# A Nanobody Interface on a WD40 Repeat Protein

A lysine sits in a loop between two strand-borne phenylalanines, placing a positive charge beside an aromatic surface. This site belongs to the target, a WD40 repeat domain-containing protein from *Phaeodactylibacter* sp., and the binder is a 119-residue nanobody. All structures and binding effects described here are computed, so however plausible, they remain unmeasured predictions.

Target sequence: MPAYLLGGIEGNVVLVGADNKRTLLGQHQDIVVHVSFFKKDQFAISSSMDAVHKIWDLRTHQLAATIYLFSEDEGYVITTPDGRFDGNANGFEYILLHR

Starting nanobody: QVKLEESGGGLVQAGRSLRLSCAASEHLDDLLIMGWFRQAPGKERESVAVILIVLNRLSYADSVKGRFTISRDNAKKTLYLQMNSLKPEDTAVYYCAALDVEDLDGYSWGQGTQVTVSS

A model of the two together, with the target as the first chain:
């Protein structure tokens, strides 16, 4: 059975290996509405109802990046766990307003 | 590290169109973000149009919405920017940029292509 991802109402993101071993990758603050593998199944993305998206390195089971989308004005911000960030002007404005 | 090469810049009259191209050394689906940025003299570099590839989402700066269209051809490993209804304020060096999930230290940048819009 190939590996697959679970995303849940509680915000958990779980990798289920081909051996049925479960690994909790992490959590969102809202319902996970989409999960998928990318880059030859070496990475995963999870998408939450609150428009926060998380990128997981499946080789280390660690968070690689977080993408915040602000769909009304197409603002975006991407962050890494070590505190680096980038985005566009509308994305940065939303960060300042939502502290 | 992905290598990027822009083309298609030039001098154009206001109200006309240009299409920029960016050739990449890697398949575009291996990248996290790819897009167009620009820098006018004396100003900071700004995002113009990006594809959040992993999310299949587009994002445009407010100043170009409805006039510029980002697109891609995966088979040719090429990103495009269709720039319609050009204004003198669009005059800048335009850069193609990409972010690889394997190298989150920063974007890879092309050399830039000059776009000059005359009245």

Numbering runs sequentially along each chain, without an antibody scheme. Every substitution is in the nanobody, and each design is compared with the reference, the best design up to that point.

## Contacts across the three CDRs

The first design changes Asp30 to Gln in CDR1 and Leu58 to Asn in CDR2. Asp30 makes a backbone hydrogen bond to target Lys39, while Leu58 only grazes target Glu74. Predicted binding is essentially unchanged, and the starting nanobody remains the reference. Gln30 rests against Lys39 in place of the hydrogen bond, and Asn58 stays peripheral.

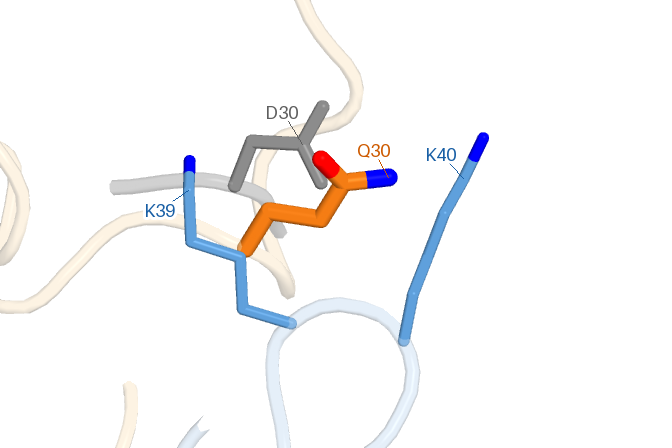
Asp30 to Gln near target Lys39 and Lys40, with the old side chain in gray, the new one in orange and the target's residues in blue. Only one of the repeated predictions is pictured each time, with dashes for its possible hydrogen bonds; the discussion ignores those that don't recur across predictions.

Leu104 to Gly alters a CDR3 residue that lies against target Ala64 and Thr80 and hydrogen-bonds through its backbone to Arg84. The substitution is predicted to diminish binding and is dropped. The backbone bond survives, but the packing disappears, as does the salt bridge from binder Asp105 to Arg84. The leucine probably helps anchor this stretch of loop.

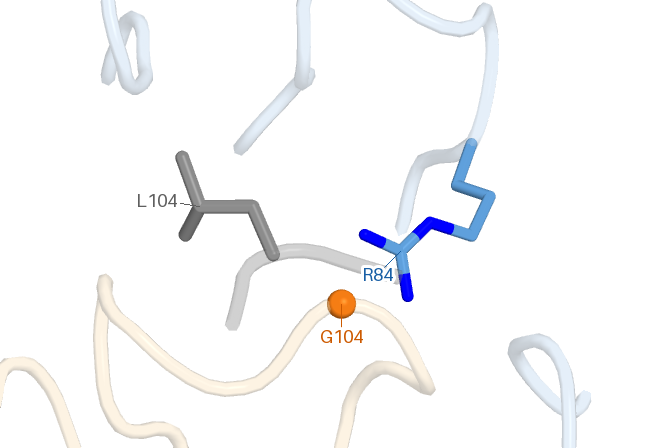
Leu104 to Gly beside target Arg84, with the old binder superposed on the new pose.

Next, Ile33 to Leu in CDR1 accompanies Val54 to Ile in CDR2. Ile33 touches target Ile78, and Val54 meets target Phe38 and Ile45. Modelled binding holds level, and neither change is kept. Leu33 shifts to target Tyr76 and Ile54 retains both partners, suggesting that similar hydrophobic residues can serve here.

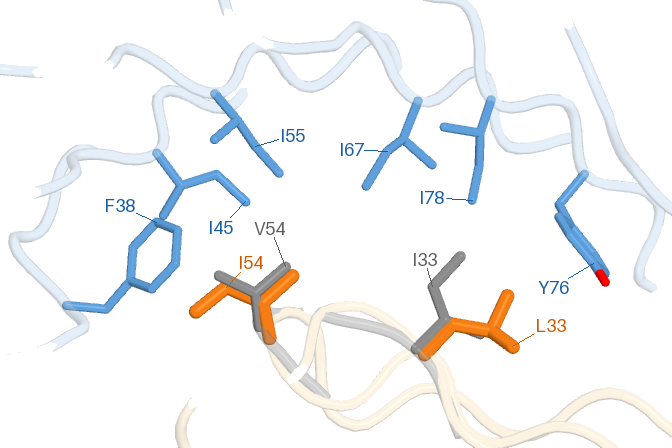
Val54 to Ile and Ile33 to Leu among target Phe38, Ile45, Tyr76 and Ile78.

Another design combines Leu58 to Ile, at the fringe near target Glu74, with Val101 to Pro in CDR3, where valine contacts target Phe38, Lys39 and Phe43. The pair is predicted to boost binding and enters the reference. Both residues keep their predecessors' contacts, while binder Asp30 trades its hydrogen bond to Lys39 for packing. Proline may stiffen the loop in a suitable shape, although its contribution cannot be separated from that of Ile58.

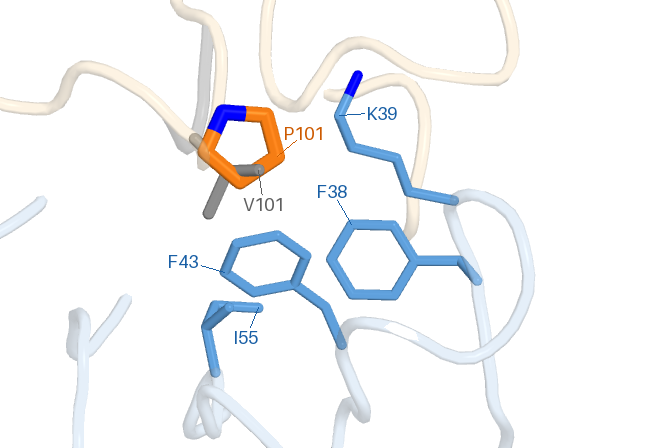
Val101 to Pro facing target Phe38, Lys39, Phe43 and Ile55.

Ile33 to Val shortens the side chain resting on target Ile78. No appreciable change in binding is predicted, so Ile33 stays. Valine scarcely reaches Ile78, and binder Tyr107 picks up target Leu96. Close contact with Ile78 appears dispensable.

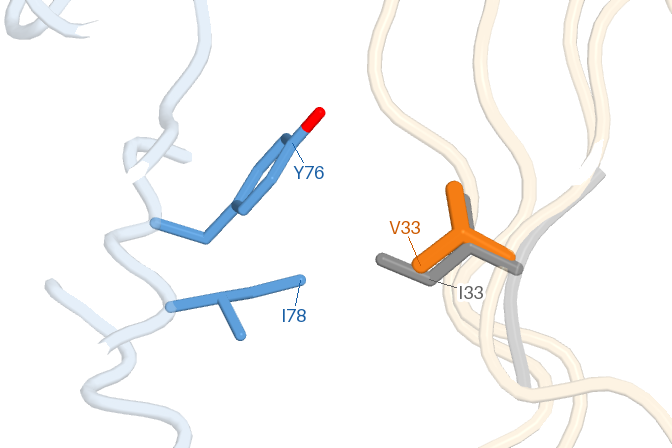
Ile33 to Val near target Tyr76 and Ile78.

## CDR3 at Phe38, Lys39 and Phe43

Pro101 to Gly removes the ring that sits against target Phe38, Lys39 and Phe43. This is predicted to diminish binding sharply, and proline is retained. Glycine makes no lasting contact, and binder Asp30 also leaves Lys39. Lost nonpolar surface and a more flexible loop are both plausible causes.

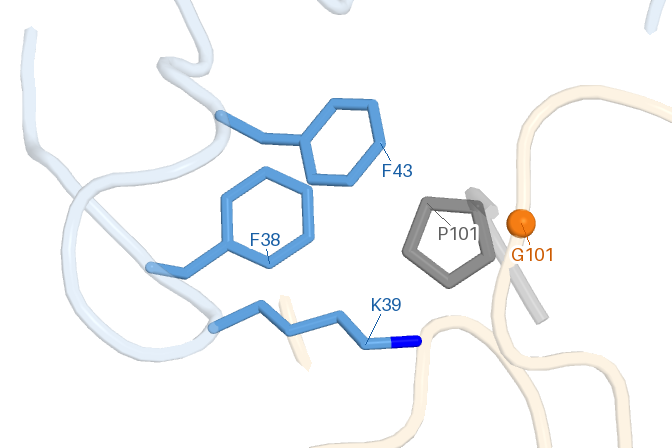
Pro101 to Gly beside target Phe38, Lys39 and Phe43.

The neighbouring substitution, Glu102 to Thr, replaces a residue that touches target Lys39 and Phe43 and forms a salt bridge with Arg59. Computed binding is about the same, and the reference stands. Threonine preserves the packing without the bridge, perhaps because an exposed ion pair gains little over contact with water.

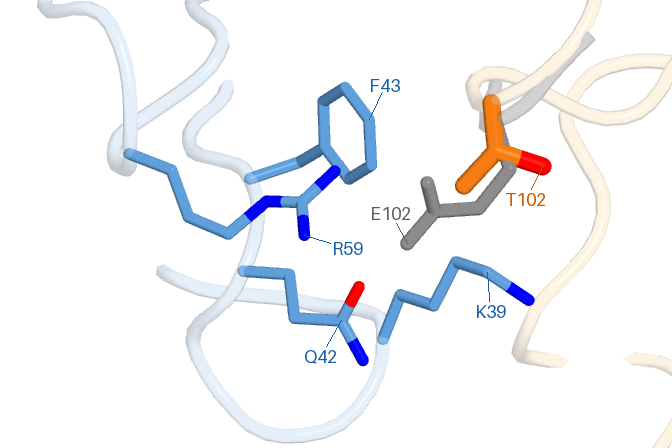
Glu102 to Thr among target Lys39, Gln42, Phe43 and Arg59.

Pro101 to Arg puts a long cation where the ring meets the target's two phenylalanines and Lys39. The design is predicted to diminish binding greatly and is set aside. No reliable bound arrangement emerges, so its contacts cannot be read. Excess bulk and repulsion from Lys39 are possible explanations.

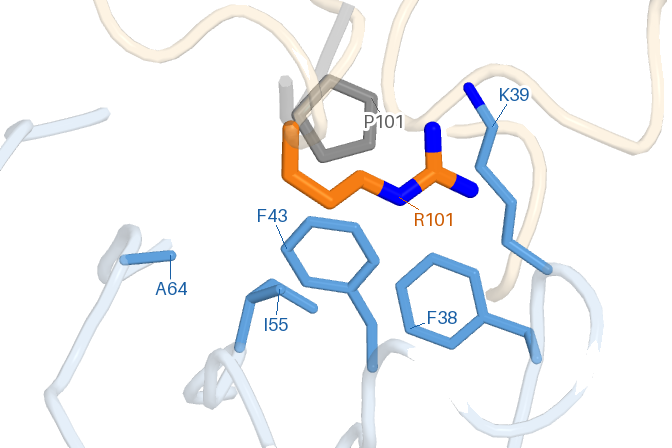
Pro101 to Arg with target Phe38, Lys39, Phe43, Ile55 and Ala64.

## The CDR2 face and the flanks of CDR3

Val54 to Pro and Glu102 to Asp are tested together. The valine contacts target Phe38 and Ile45, and the glutamate touches Lys39 and Phe43 while pairing with Arg59. This combination is predicted to boost binding and becomes the reference. Pro54 keeps both hydrophobic partners, and Asp102 now bridges to both Lys39 and Arg59. Binder Leu52 also moves from target Tyr76 to Ile45 and His53. Better charge pairing, a reshaped CDR2 or both could be responsible.

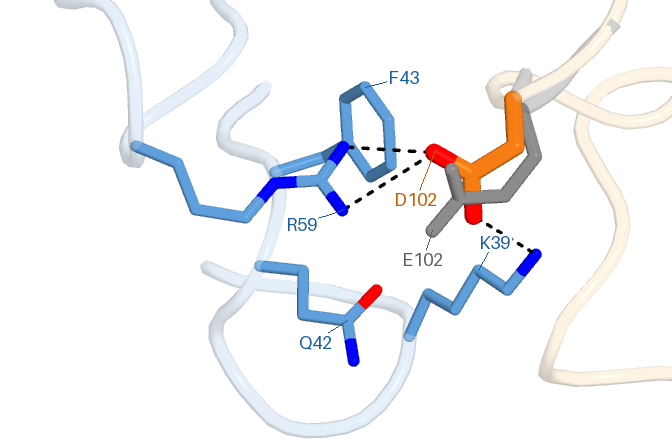
Glu102 to Asp among target Lys39, Gln42, Phe43 and Arg59.

The following design carries Ser59 to Gly and Asp100 to Glu. In the reference, Ser59 of CDR2 touches target Phe70 and hydrogen-bonds to Asn88, while Asp100 of CDR3 forms a salt bridge with Lys39. Together they are predicted to diminish binding severely, and both are discarded. Gly59 has no stable partner, and Glu100 hardly meets Lys39 despite keeping the charge. Either loss could account for the decline.

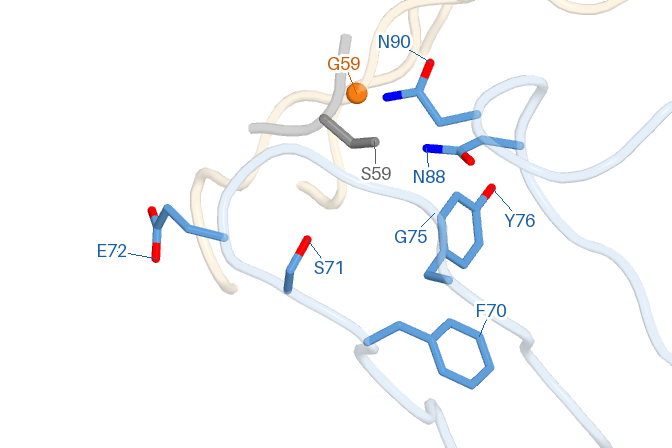
Ser59 to Gly near target Phe70, Ser71, Tyr76 and Asn88.

Arg57 to Ile in CDR2 is paired with Leu104 to Asp. Arg57 only brushes target His53, Leu69 and Phe70, whereas Leu104 rests on Ala64 and Thr80. The result is predicted to diminish binding, leaving the reference in place. Ile57 gains packing on Leu69, but Asp104 offers only a backbone bond to Arg84. As with glycine, lost nonpolar contact at 104 is a likely cause, though it is not isolated here.

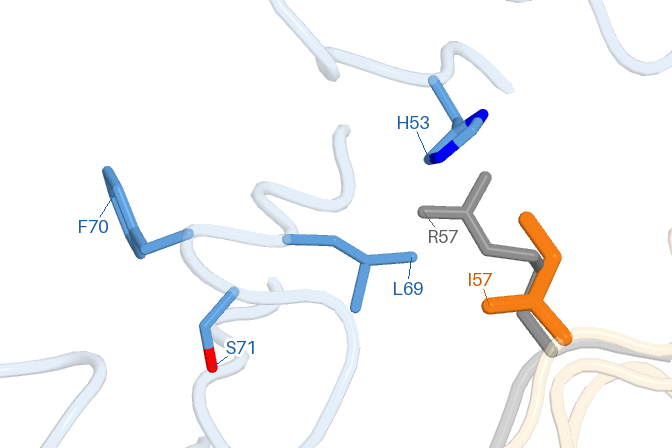
Arg57 to Ile near target His53, Leu69, Phe70 and Ser71.

## CDR3 from the aromatic patch to Asp86

Pro101 to Leu offers a larger aliphatic group to target Phe38, Lys39 and Phe43, the proline's partners. It is predicted to diminish binding and is not adopted. Leucine reaches all three, yet binder Leu32 loses Phe38, and Leu52 loses Ile45 and His53. The extra volume may hold the neighbouring loops away from the target.

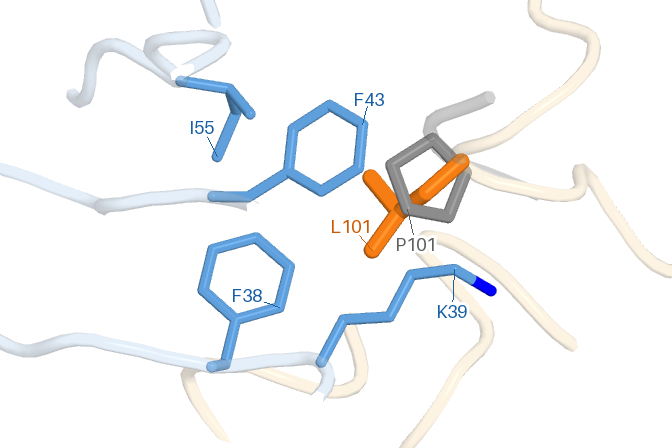
Pro101 to Leu against target Phe38, Lys39, Phe43 and Ile55.

With Pro101 to Trp, an indole takes the proline's place on the same target residues. This is predicted to diminish binding substantially, so proline stays. Tryptophan adds target Ile55 to its contacts, but binder Asp30 loses Lys39, and Leu32 loses Phe38 and Ile67. The large ring seems to win its contacts at the expense of CDR1.

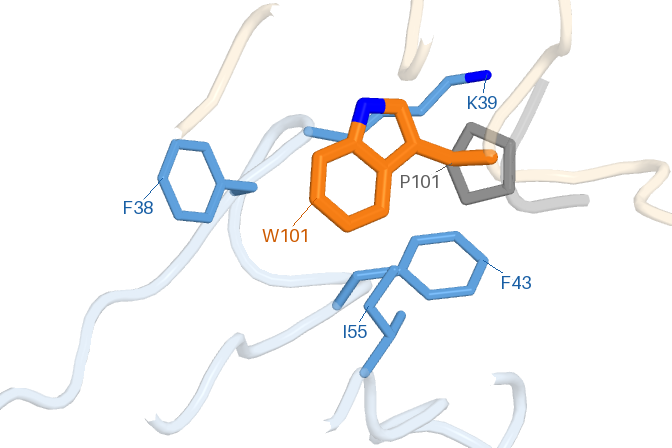
Pro101 to Trp against target Phe38, Lys39, Phe43 and Ile55.

Further along CDR3, Tyr107 to Leu replaces a residue that both lies against and hydrogen-bonds to target Asp86. Predicted binding is much as before, and tyrosine is kept. Leucine makes only glancing contact with Asp86, implying that the original interaction contributes little.

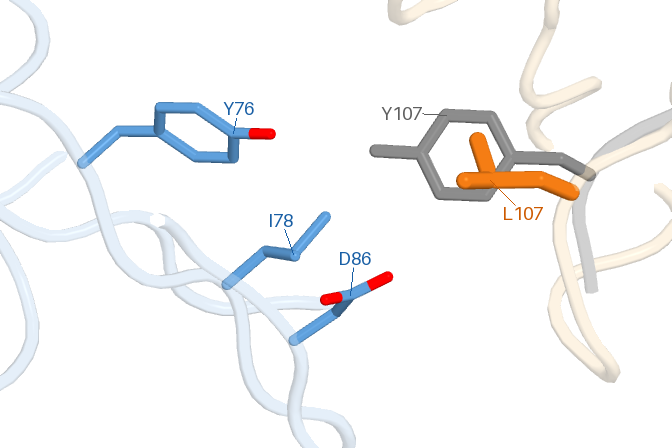
Tyr107 to Leu near target Tyr76, Ile78 and Asp86.

Pro101 to Asp introduces a negative charge where proline touches target Phe38, Lys39 and Phe43. It is predicted to diminish binding by a wide margin and is rejected. The nanobody shifts, and Asp101 retains only Phe43, with no salt bridge to Lys39. A carboxylate is probably costly to strip of water against this aromatic surface.

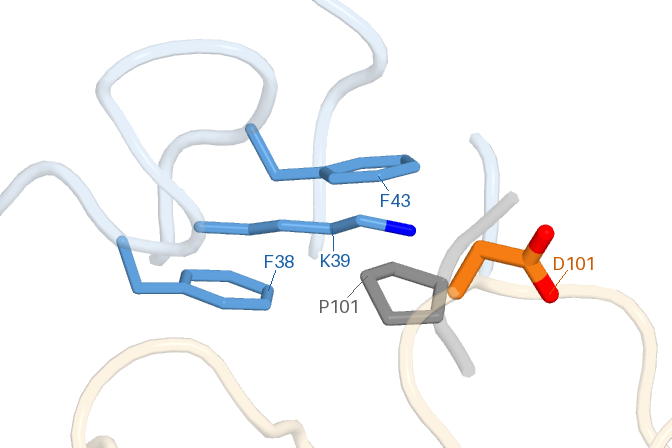
Pro101 to Asp beside target Phe38, Lys39 and Phe43.

## CDR1, Ile45 and Arg84

Leu28 to Phe changes a CDR1 residue with no persistent target contact. The substitution is predicted to boost binding and joins the reference. Phe28 likewise stays clear of the target, while binder Ser59 gains a hydrogen bond to the backbone of target Ser71 and Leu52 loses His53. These contacts do not readily explain the gain, which may arise indirectly through loop shape.

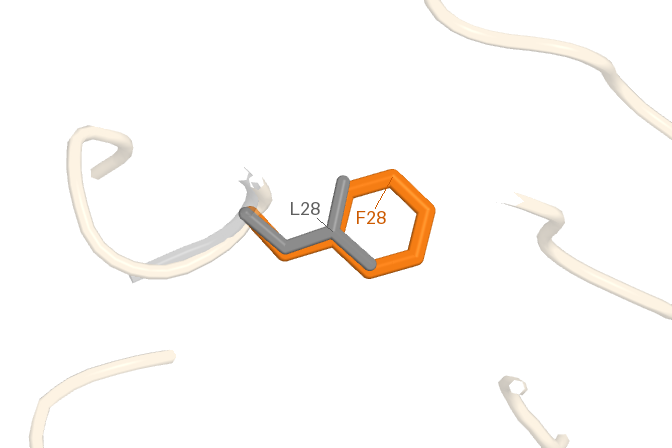
Leu28 to Phe, with no target residue close enough to draw.

Pro54 to Lys is combined with Asp105 to Glu. Pro54 sits on target Phe38 and Ile45, and Asp105 forms a salt bridge with Arg84. The design is predicted to diminish binding and is not carried forward. Lys54 loses Ile45, and Glu105 makes only faint contact with Arg84. A charge on a hydrophobic patch and an overlong acid are both plausible liabilities.

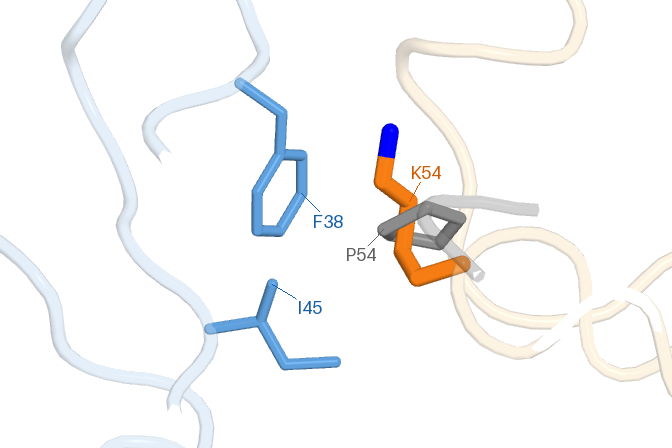
Pro54 to Lys beside target Phe38 and Ile45.

## The assembled interface

The best design overall carries Leu28 to Phe, Val54 to Pro, Leu58 to Ile, Val101 to Pro and Glu102 to Asp. It is predicted to bind far better than the starting nanobody, with a confidently modelled interface.

Final nanobody: QVKLEESGGGLVQAGRSLRLSCAASEHFDDLLIMGWFRQAPGKERESVAVILIPLNRISYADSVKGRFTISRDNAKKTLYLQMNSLKPEDTAVYYCAALDPDDLDGYSWGQGTQVTVSS

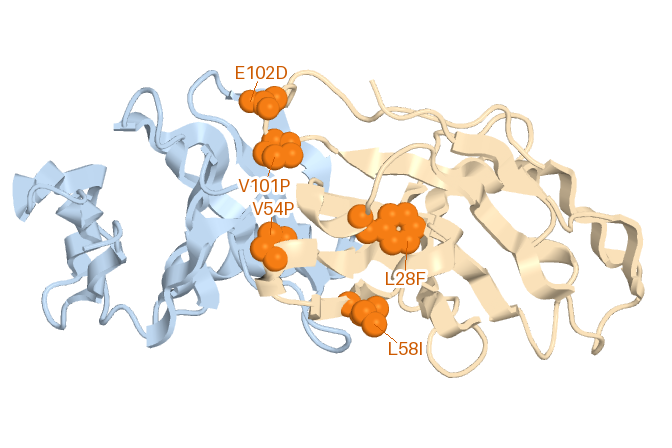
The final complex, with the target in pale blue, the binder in pale orange and the side chains that differ from the start as orange spheres.

The predictions favor a compact, nonpolar residue at binder position 101, with proline in the best design, against target Phe38, Lys39 and Phe43. Glycine, charged residues and larger hydrophobic groups are best avoided there. They also favor leucine at 104 over target Ala64 and Thr80, and a modest hydrophobic residue at 54 over Phe38 and Ile45. Phenylalanine is preferred to leucine at 28, for reasons that remain unclear.

Around these positions, the favored arrangement places aspartates at 100, 102 and 105 to meet target Lys39, Arg59 and Arg84, and serine at 59 to hydrogen-bond with Asn88, although this evidence comes mostly from paired substitutions. Positions 30, 33, 58 and 107 appear more tolerant. Overall, the models favor close-fitting nonpolar side chains bordered by short acids, and disfavor added bulk that displaces neighbouring loops.